# Substitutions in a nanobody designed against a DUF507 family protein

Target, a DUF507 family protein from Actinomycetota: MVDEIEEFVRRGKLWNKDDLNELIGRLEAEAEATDDPIPHQLSAPLRALLVRMRIGDVPNRLASDVEGIVYPRLWKVMEAARDGLPDAELRTRIEVFNRRLSRTFAQER

Starting nanobody, numbered sequentially along the chain: QVQLQESGGGLVQAGGSLRLSCAASGSIYDINSMGWYRQAPGKQREFVAISRFGWSDSAGSVKGRFTISRDNAKNTVYLQMNSLEPEDTAVYYCNVYANGRDYWGQGTQVTVSA

Here is the predicted structure of the unmutated complex.
Amino acid sequence: MVDEIEEFVRRGKLWNKDDLNELIGRLEAEAEATDDPIPHQLSAPLRALLVRMRIGDVPNRLASDVEGIVYPRLWKVMEAARDGLPDAELRTRIEVFNRRLSRTFAQER
Amino acid sequence: QVQLQESGGGLVQAGGSLRLSCAASGSIYDINSMGWYRQAPGKQREFVAISRFGWSDSAGSVKGRFTISRDNAKNTVYLQMNSLEPEDTAVYYCNVYANGRDYWGQGTQVTVSA
């Protein structure tokens, strides 16, 4: 989880569907292999975003807002995992990520 | 091809300051991130600071003391290091992700004496 997130953020290719899908796949594989729900809890909001990208449901005017949530919030989750913080802290940071991302798209309705 | 040139390291007393610079040159058509890592003798390389368009961050151990900044016109990233401690002694490496590739500097030594 740590190395995959760090590389994804450094590469900065959120809108490349293949890059995002690869990150999601690695997180889901880790959750399965370790029987740990946390990587899956992170992959769920990313998969929802990928679905929106595939069906053309990300307005151009939101692109900067979405990047401004995804990169810093993924980095914060990676830091918590790298530093060995409690699972509750990881879950809290993932929930903040999910809430901010959902709120951004809710304003479009 | 991208080349990185680091500068600004050296010997400083505890409580002192240094400013590191890393200039990227060559055939550059995009820069996705610029950052700093460090490695002390016998330890693994560790993250220090990252800058992307629109945000930056630093490691908890240096937060409030080290500040990353960029001059996009010069393709240059800086690390302002204040309130230096002996534990900051390390080789500091510039990292640039540009043109679809990672580039690493050769490293610059920072030594903080008690």

All structures and effects on binding described here were computed, and none was measured in the laboratory.

1. N32T/N95L replaced two asparagines of the starting nanobody, the initial baseline. N32 in CDR1 lay against target R11 and hydrogen-bonded to its backbone, while N95 in CDR3 hydrogen-bonded to target R10. The variant was predicted to boost binding and became the baseline. T32 stayed against R11 and hydrogen-bonded to target K13, and L95 rested on R10. Elsewhere, nanobody I50 reached R10, R52 hydrogen-bonded to target Y71 and D102 gained a salt bridge to R11, although Y97 lost its R10 contact and its hydrogen bond to R11. Arginine's hydrocarbon stem may suit a nonpolar neighbor, but neither substitution was tested alone.

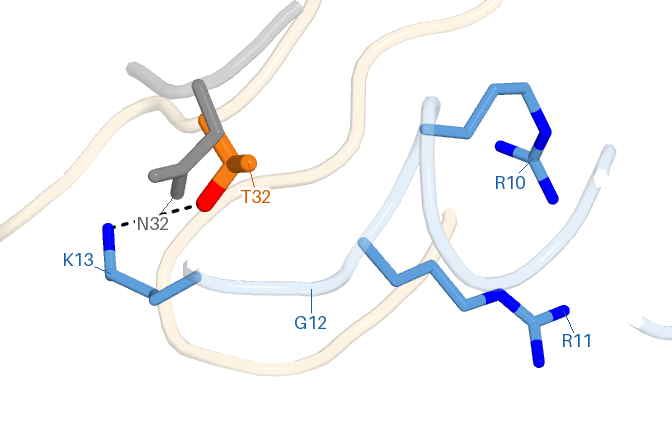
N32T near target R10, R11 and K13, with the old side chain gray, the new one orange and target residues blue. In every panel, a dashed line is a polar contact in that particular model; a bond that most other predictions lack is treated as absent in the text.

2. In S33R/S58T, the nanobody gave up S33, which touched target R10 and hydrogen-bonded to its backbone, and CDR2 residue S58, which grazed target E79. The pair was predicted to destabilize the complex severely, and no reliable binding arrangement emerged. A long, positive side chain may have fitted poorly beside the target's arginines.

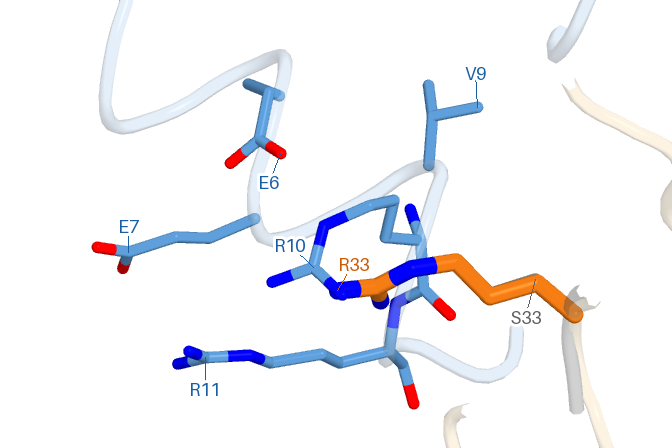
S33R overlaid on the baseline pose, near target E6, E7, R10 and R11.

3. W55I/L95E/Y97W altered CDR2 and CDR3. Nanobody W55 had covered target V9, Y71, P72 and W75, while L95 and Y97 touched target R10 and R11, respectively. Predicted binding diminished sharply, and the nanobody could not be placed with confidence. Isoleucine may have been a poor substitute for a flat ring on that hydrophobic patch, though either CDR3 change could also have contributed.

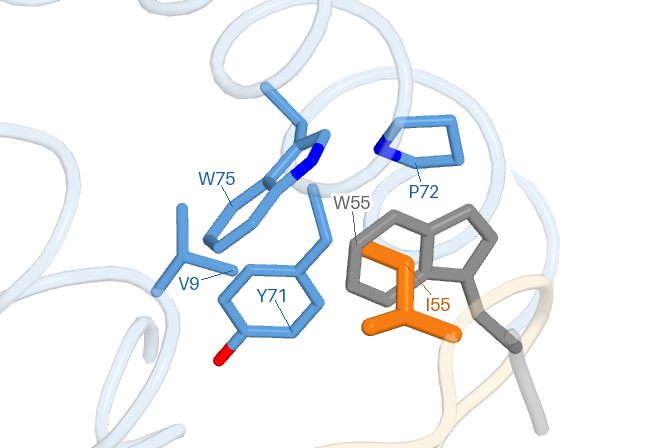
W55I with target V9, Y71, P72 and W75.

4. D30F/W55L removed both the salt bridge from CDR1 residue D30 to target K13 and the tryptophan on the hydrophobic patch. A large loss of stability was predicted, with no dependable model of the complex. Phenylalanine cannot pair with lysine's charge, and leucine offers less surface than tryptophan, so either loss could have mattered.

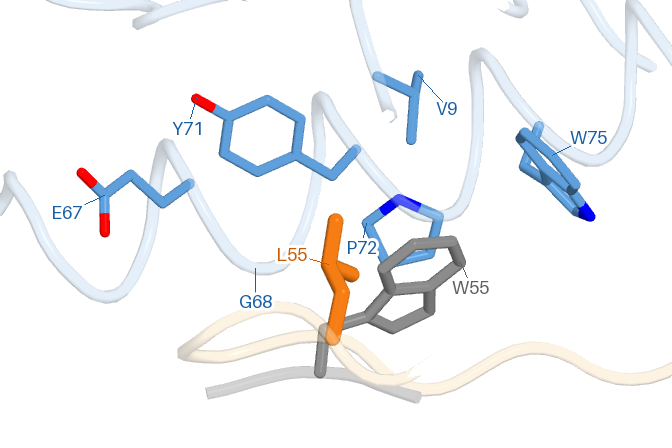
W55L superimposed on the baseline pose, with target V9, Y71, P72 and W75.

5. D57G/S58G changed adjacent CDR2 residues. D57 had leaned on target W75, close to the like charge of target E79, which S58 only brushed. This variant was predicted to diminish binding greatly. G57 made no lasting contact, and G58 still skimmed E79. Lost packing and a more flexible backbone probably outweighed any relief from repulsion.

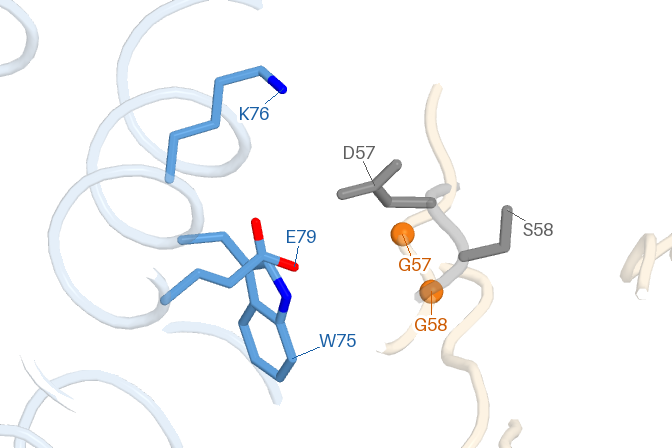
D57G/S58G beside target W75, K76 and E79.

6. D30N/D102V neutralized two nanobody acids: D30, paired with target K13, and CDR3 residue D102, paired with target R10 and R11. The complex was predicted to be strongly destabilized, and its geometry was uncertain. Removing negative charge opposite this basic stretch was a plausible cause.

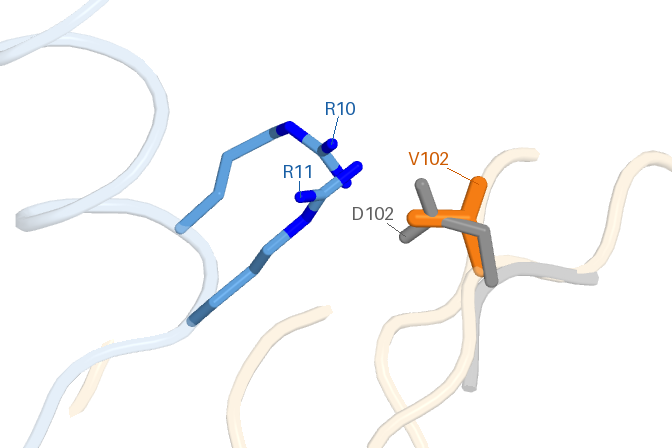
D102V laid onto the baseline pose, facing target R10 and R11.

7. R52V/L95I/Y97D replaced CDR2 residue R52, which hydrogen-bonded to the backbone of target V9 and G12 and both touched and hydrogen-bonded to target Y71. It also changed L95 and Y97, the neighbors of target R10 and R11. The substitutions were predicted to diminish binding steeply and yielded no trustworthy placement. Valine may have been too short to reach Y71, although the CDR3 changes confounded that reading.

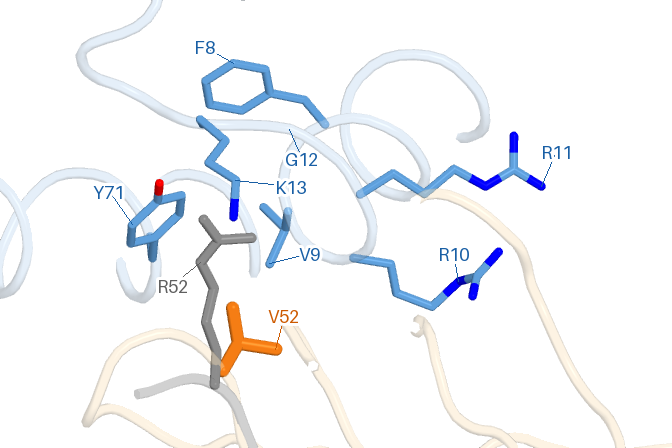
R52V overlaid on the baseline pose, near target V9, G12 and Y71.

8. T32Y/Y97D exchanged two nanobody residues that touched target R11, with T32 also hydrogen-bonding to target K13. Severe destabilization was predicted, and the docking was unreliable. Tyrosine may have crowded position 32, while aspartate, despite its complementary charge, could not offer arginine a ring to lie against.

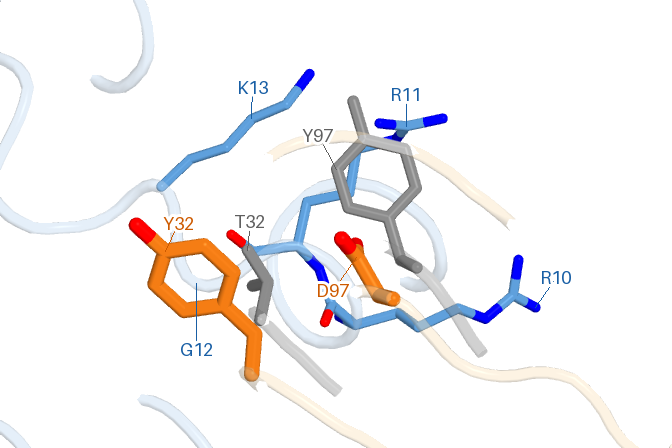
T32Y/Y97D around target R10, R11, G12 and K13.

9. W55Y/S58N put a different aromatic residue in place of the tryptophan covering target V9, Y71, P72 and W75, and enlarged the serine at the edge of target E79. Binding was predicted to diminish greatly, with no convincing bound structure. An aromatic ring at position 55 was thus no guarantee. Tyrosine's hydroxyl may have suited the nonpolar patch poorly, or N58 may have disturbed the loop.

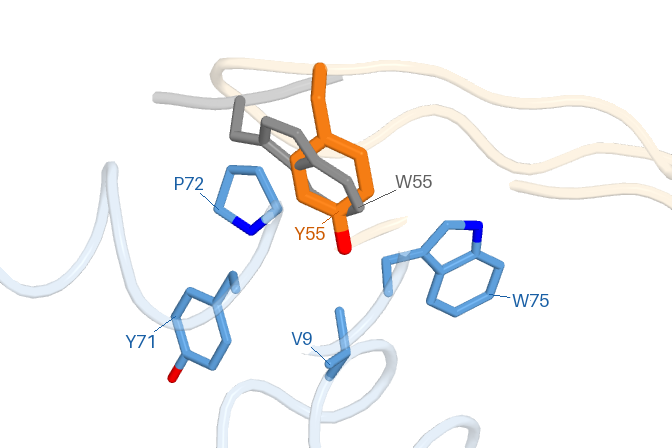
W55Y with target V9, Y71, P72 and W75.

10. I50L/S58D/D102Q changed nanobody I50, which touched target R10 and W75, along with S58 near target E79 and D102, the charged partner of R10 and R11. The combination was predicted to destabilize the complex heavily, leaving the nanobody's position unresolved. Glutamine could not preserve the salt bridges, D58 may have repelled E79, and leucine's different branching may have altered the fit.

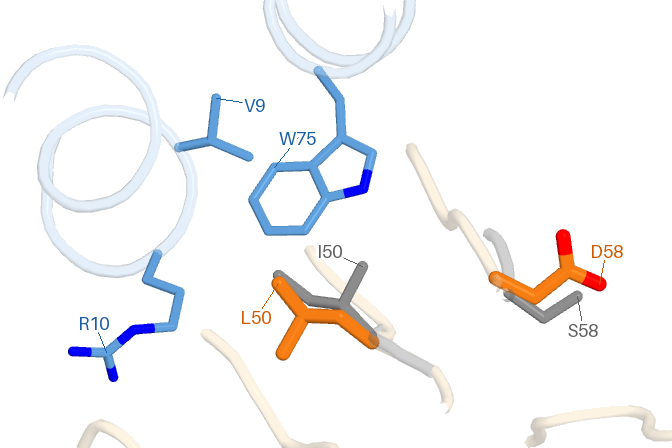
I50L/S58D on the baseline pose, with target V9, R10 and W75.

11. R52S/W55R/D102P replaced the nanobody residues that engaged target V9, G12 and Y71, the hydrophobic patch, and the R10–R11 pair, respectively. Predicted binding diminished drastically, and no credible arrangement was found. Shortening position 52, putting charge on a nonpolar surface and removing an acid were all possible causes.

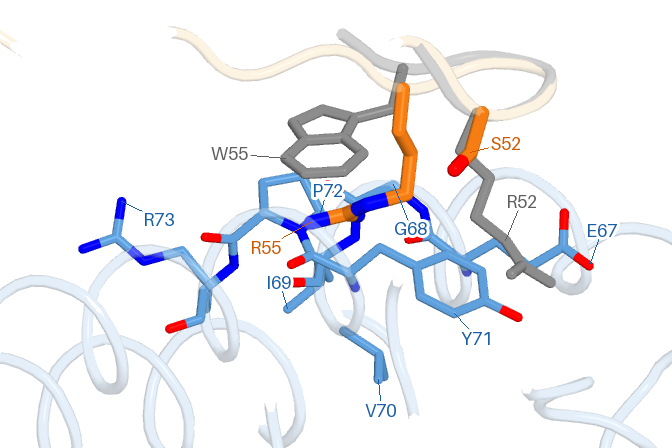
R52S/W55R superimposed on the baseline pose, near target E67, G68, Y71 and P72.

12. S33D/W55I changed the serine bonded to the backbone of target R10 and the tryptophan spanning target V9, Y71, P72 and W75. The variant was predicted to destabilize the complex greatly and could not be docked reliably. Besides the lost ring, an acid at position 33 may have been unwelcome near target E6 and E7.

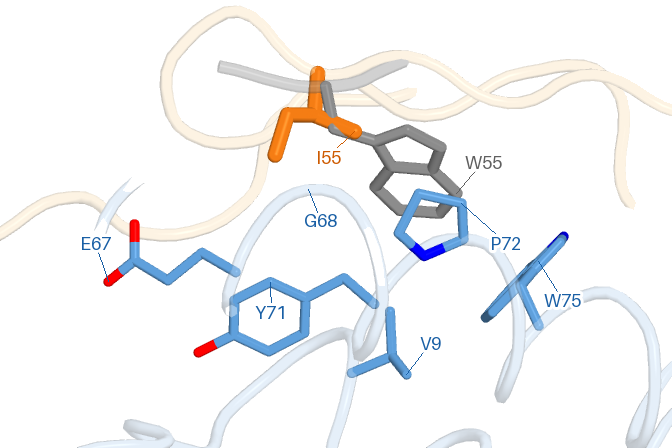
W55I laid onto the baseline pose, with target V9, Y71, P72 and W75.

13. S33Y/R52V/D57H altered nanobody S33 at target R10, R52 at target V9, G12 and Y71, and D57 at target W75. Together they were predicted to diminish binding sharply, and the binding geometry remained doubtful. Every replacement of S33 so far had been larger, suggesting limited room, but each had come with other changes.

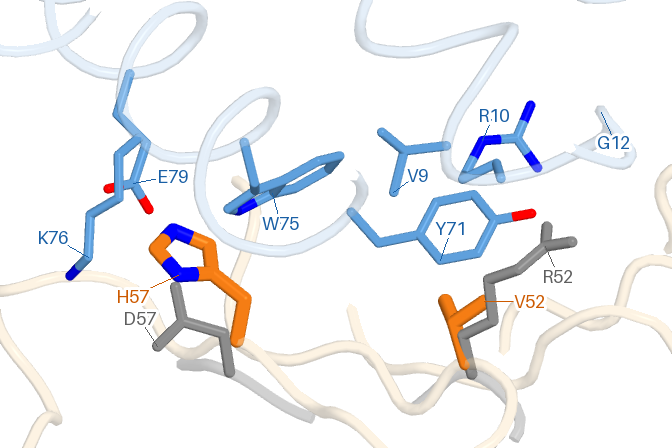
R52V/D57H overlaid on the baseline pose, near target V9, Y71, W75 and E79.

14. S33D/Y97P/D102E focused on the target's arginine pair: S33 contacted R10, Y97 contacted R11, and D102 formed salt bridges with both. The prediction was a much less stable complex, without a well-defined structure. Keeping the charge at position 102 was not enough here. Proline may have distorted CDR3, and D33 remained a suspect.

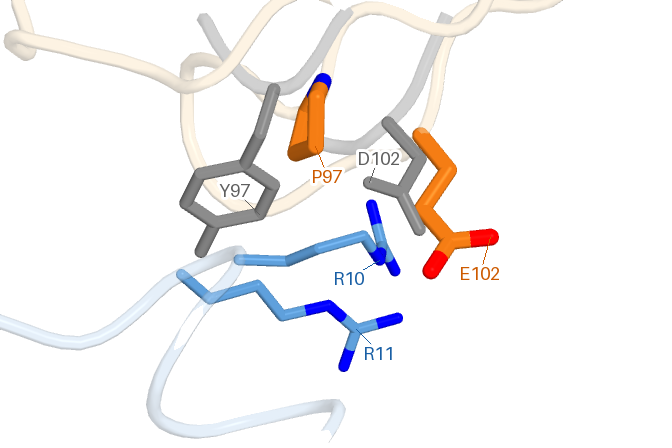
Y97P/D102E on the baseline pose, facing target R10 and R11.

15. R52M/D57E replaced the arginine hydrogen-bonded to target V9, G12 and Y71 and lengthened the acid resting on target W75. The pair was predicted to stabilize the complex and joined N32T/N95L in the baseline. M52 lacked those hydrogen bonds but nestled against V9 and Y71, suggesting that reach, which valine and serine lacked, mattered more than charge. E57 kept the W75 contact and gained a salt bridge to target K76, while remaining near target E79. Nanobody K63 also no longer sat close to K76's like charge. The two substitutions' shares could not be separated.

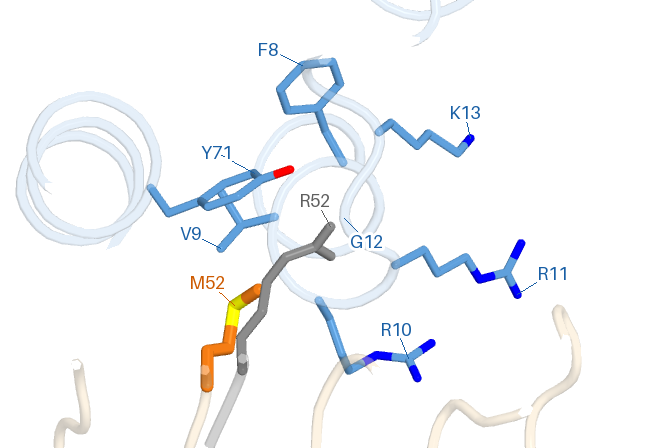
R52M near target V9, G12 and Y71.

16. E57I/S58Y replaced the nanobody glutamate that touched target W75 and paired with target K76, together with the serine bordering target E79. This was predicted to diminish binding substantially. I57 still touched W75 but could form no salt bridge, and Y58 merely grazed E79. Nanobody I50 and W55 lost contact with W75, and M52 with target V9, although W55 picked up target Y71. The lost charge pair and shifted CDR2 packing probably both contributed.

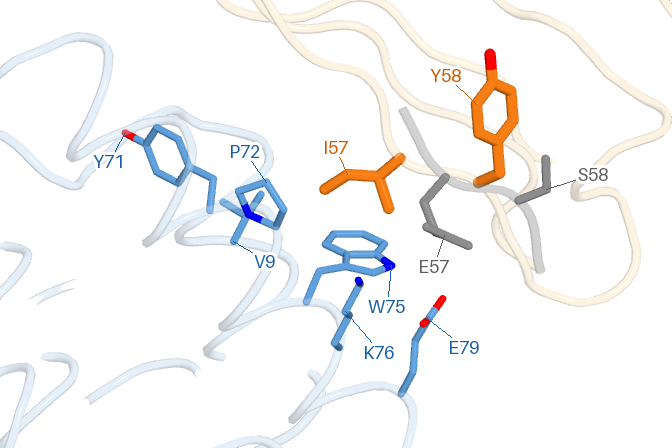
E57I/S58Y with target Y71, W75, K76 and E79.

17. Y29S/G54Q/W55F changed Y29 in CDR1 and G54 in CDR2, neither in steady contact with the target, and W55, which now lay on target V9, P72 and W75. The variant was predicted to boost binding and became the baseline. S29 made no persistent contact, but Q54 hydrogen-bonded to target E67 and lay along E67, G68 and Y71. F55 covered V9, Y71, P72 and W75. Nanobody K63 gained a salt bridge to target E79, while D102 came near the like charge of target E7. The wider CDR2 footprint and a ring without tyrosine's hydroxyl may have helped, though no substitution was isolated.

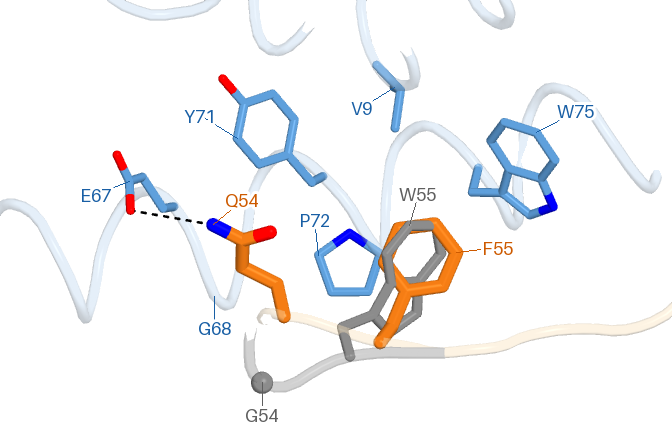
G54Q/W55F with target V9, E67, G68, Y71, P72 and W75.

The best design, Y29S/N32T/R52M/G54Q/W55F/D57E/N95L, was predicted to bind far better than the starting nanobody, with a confidently modelled interface.

Final sequence: QVQLQESGGGLVQAGGSLRLSCAASGSISDITSMGWYRQAPGKQREFVAISMFQFSESAGSVKGRFTISRDNAKNTVYLQMNSLEPEDTAVYYCLVYANGRDYWGQGTQVTVSA

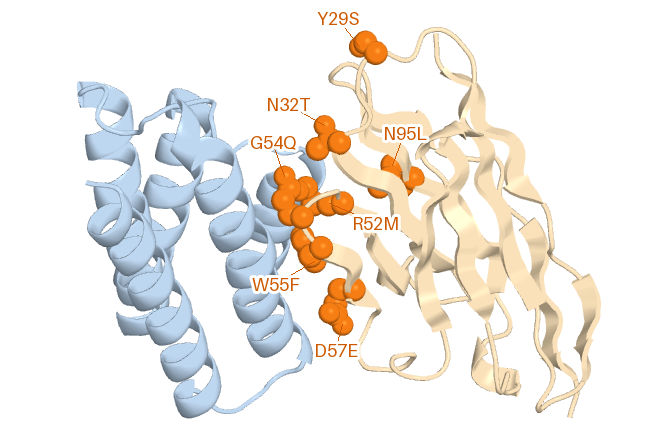
The whole final complex, with the target pale blue, the nanobody pale orange and side chains differing from the start as orange spheres.

The predictions favored covering two neighboring target surfaces, although every substitution was judged in combination. On the hydrophobic patch of target V9, Y71, P72 and W75, they favored a phenylalanine or tryptophan ring at nanobody position 55 and a long side chain such as methionine at 52, supported by I50 and framework F47. At its rim, Q54 offered a hydrogen bond to target E67, E57 an acid for target K76, and K63 a base for target E79. Around target R10 and R11, they favored small polar residues at nanobody positions 32 and 33, leucine at 95, tyrosine at 97 and aspartate at 102, with framework Y37 hydrogen-bonding to target E6.

The models disfavored variants that enlarged S33, shortened position 52 to valine or serine, put aliphatic, charged or hydroxyl-bearing side chains at 55, or removed the acids at 30, 57 or 102. Every variant that replaced Y97, D102 or S58 also fared poorly, though the faint contact made by S58 did not explain why that position might matter.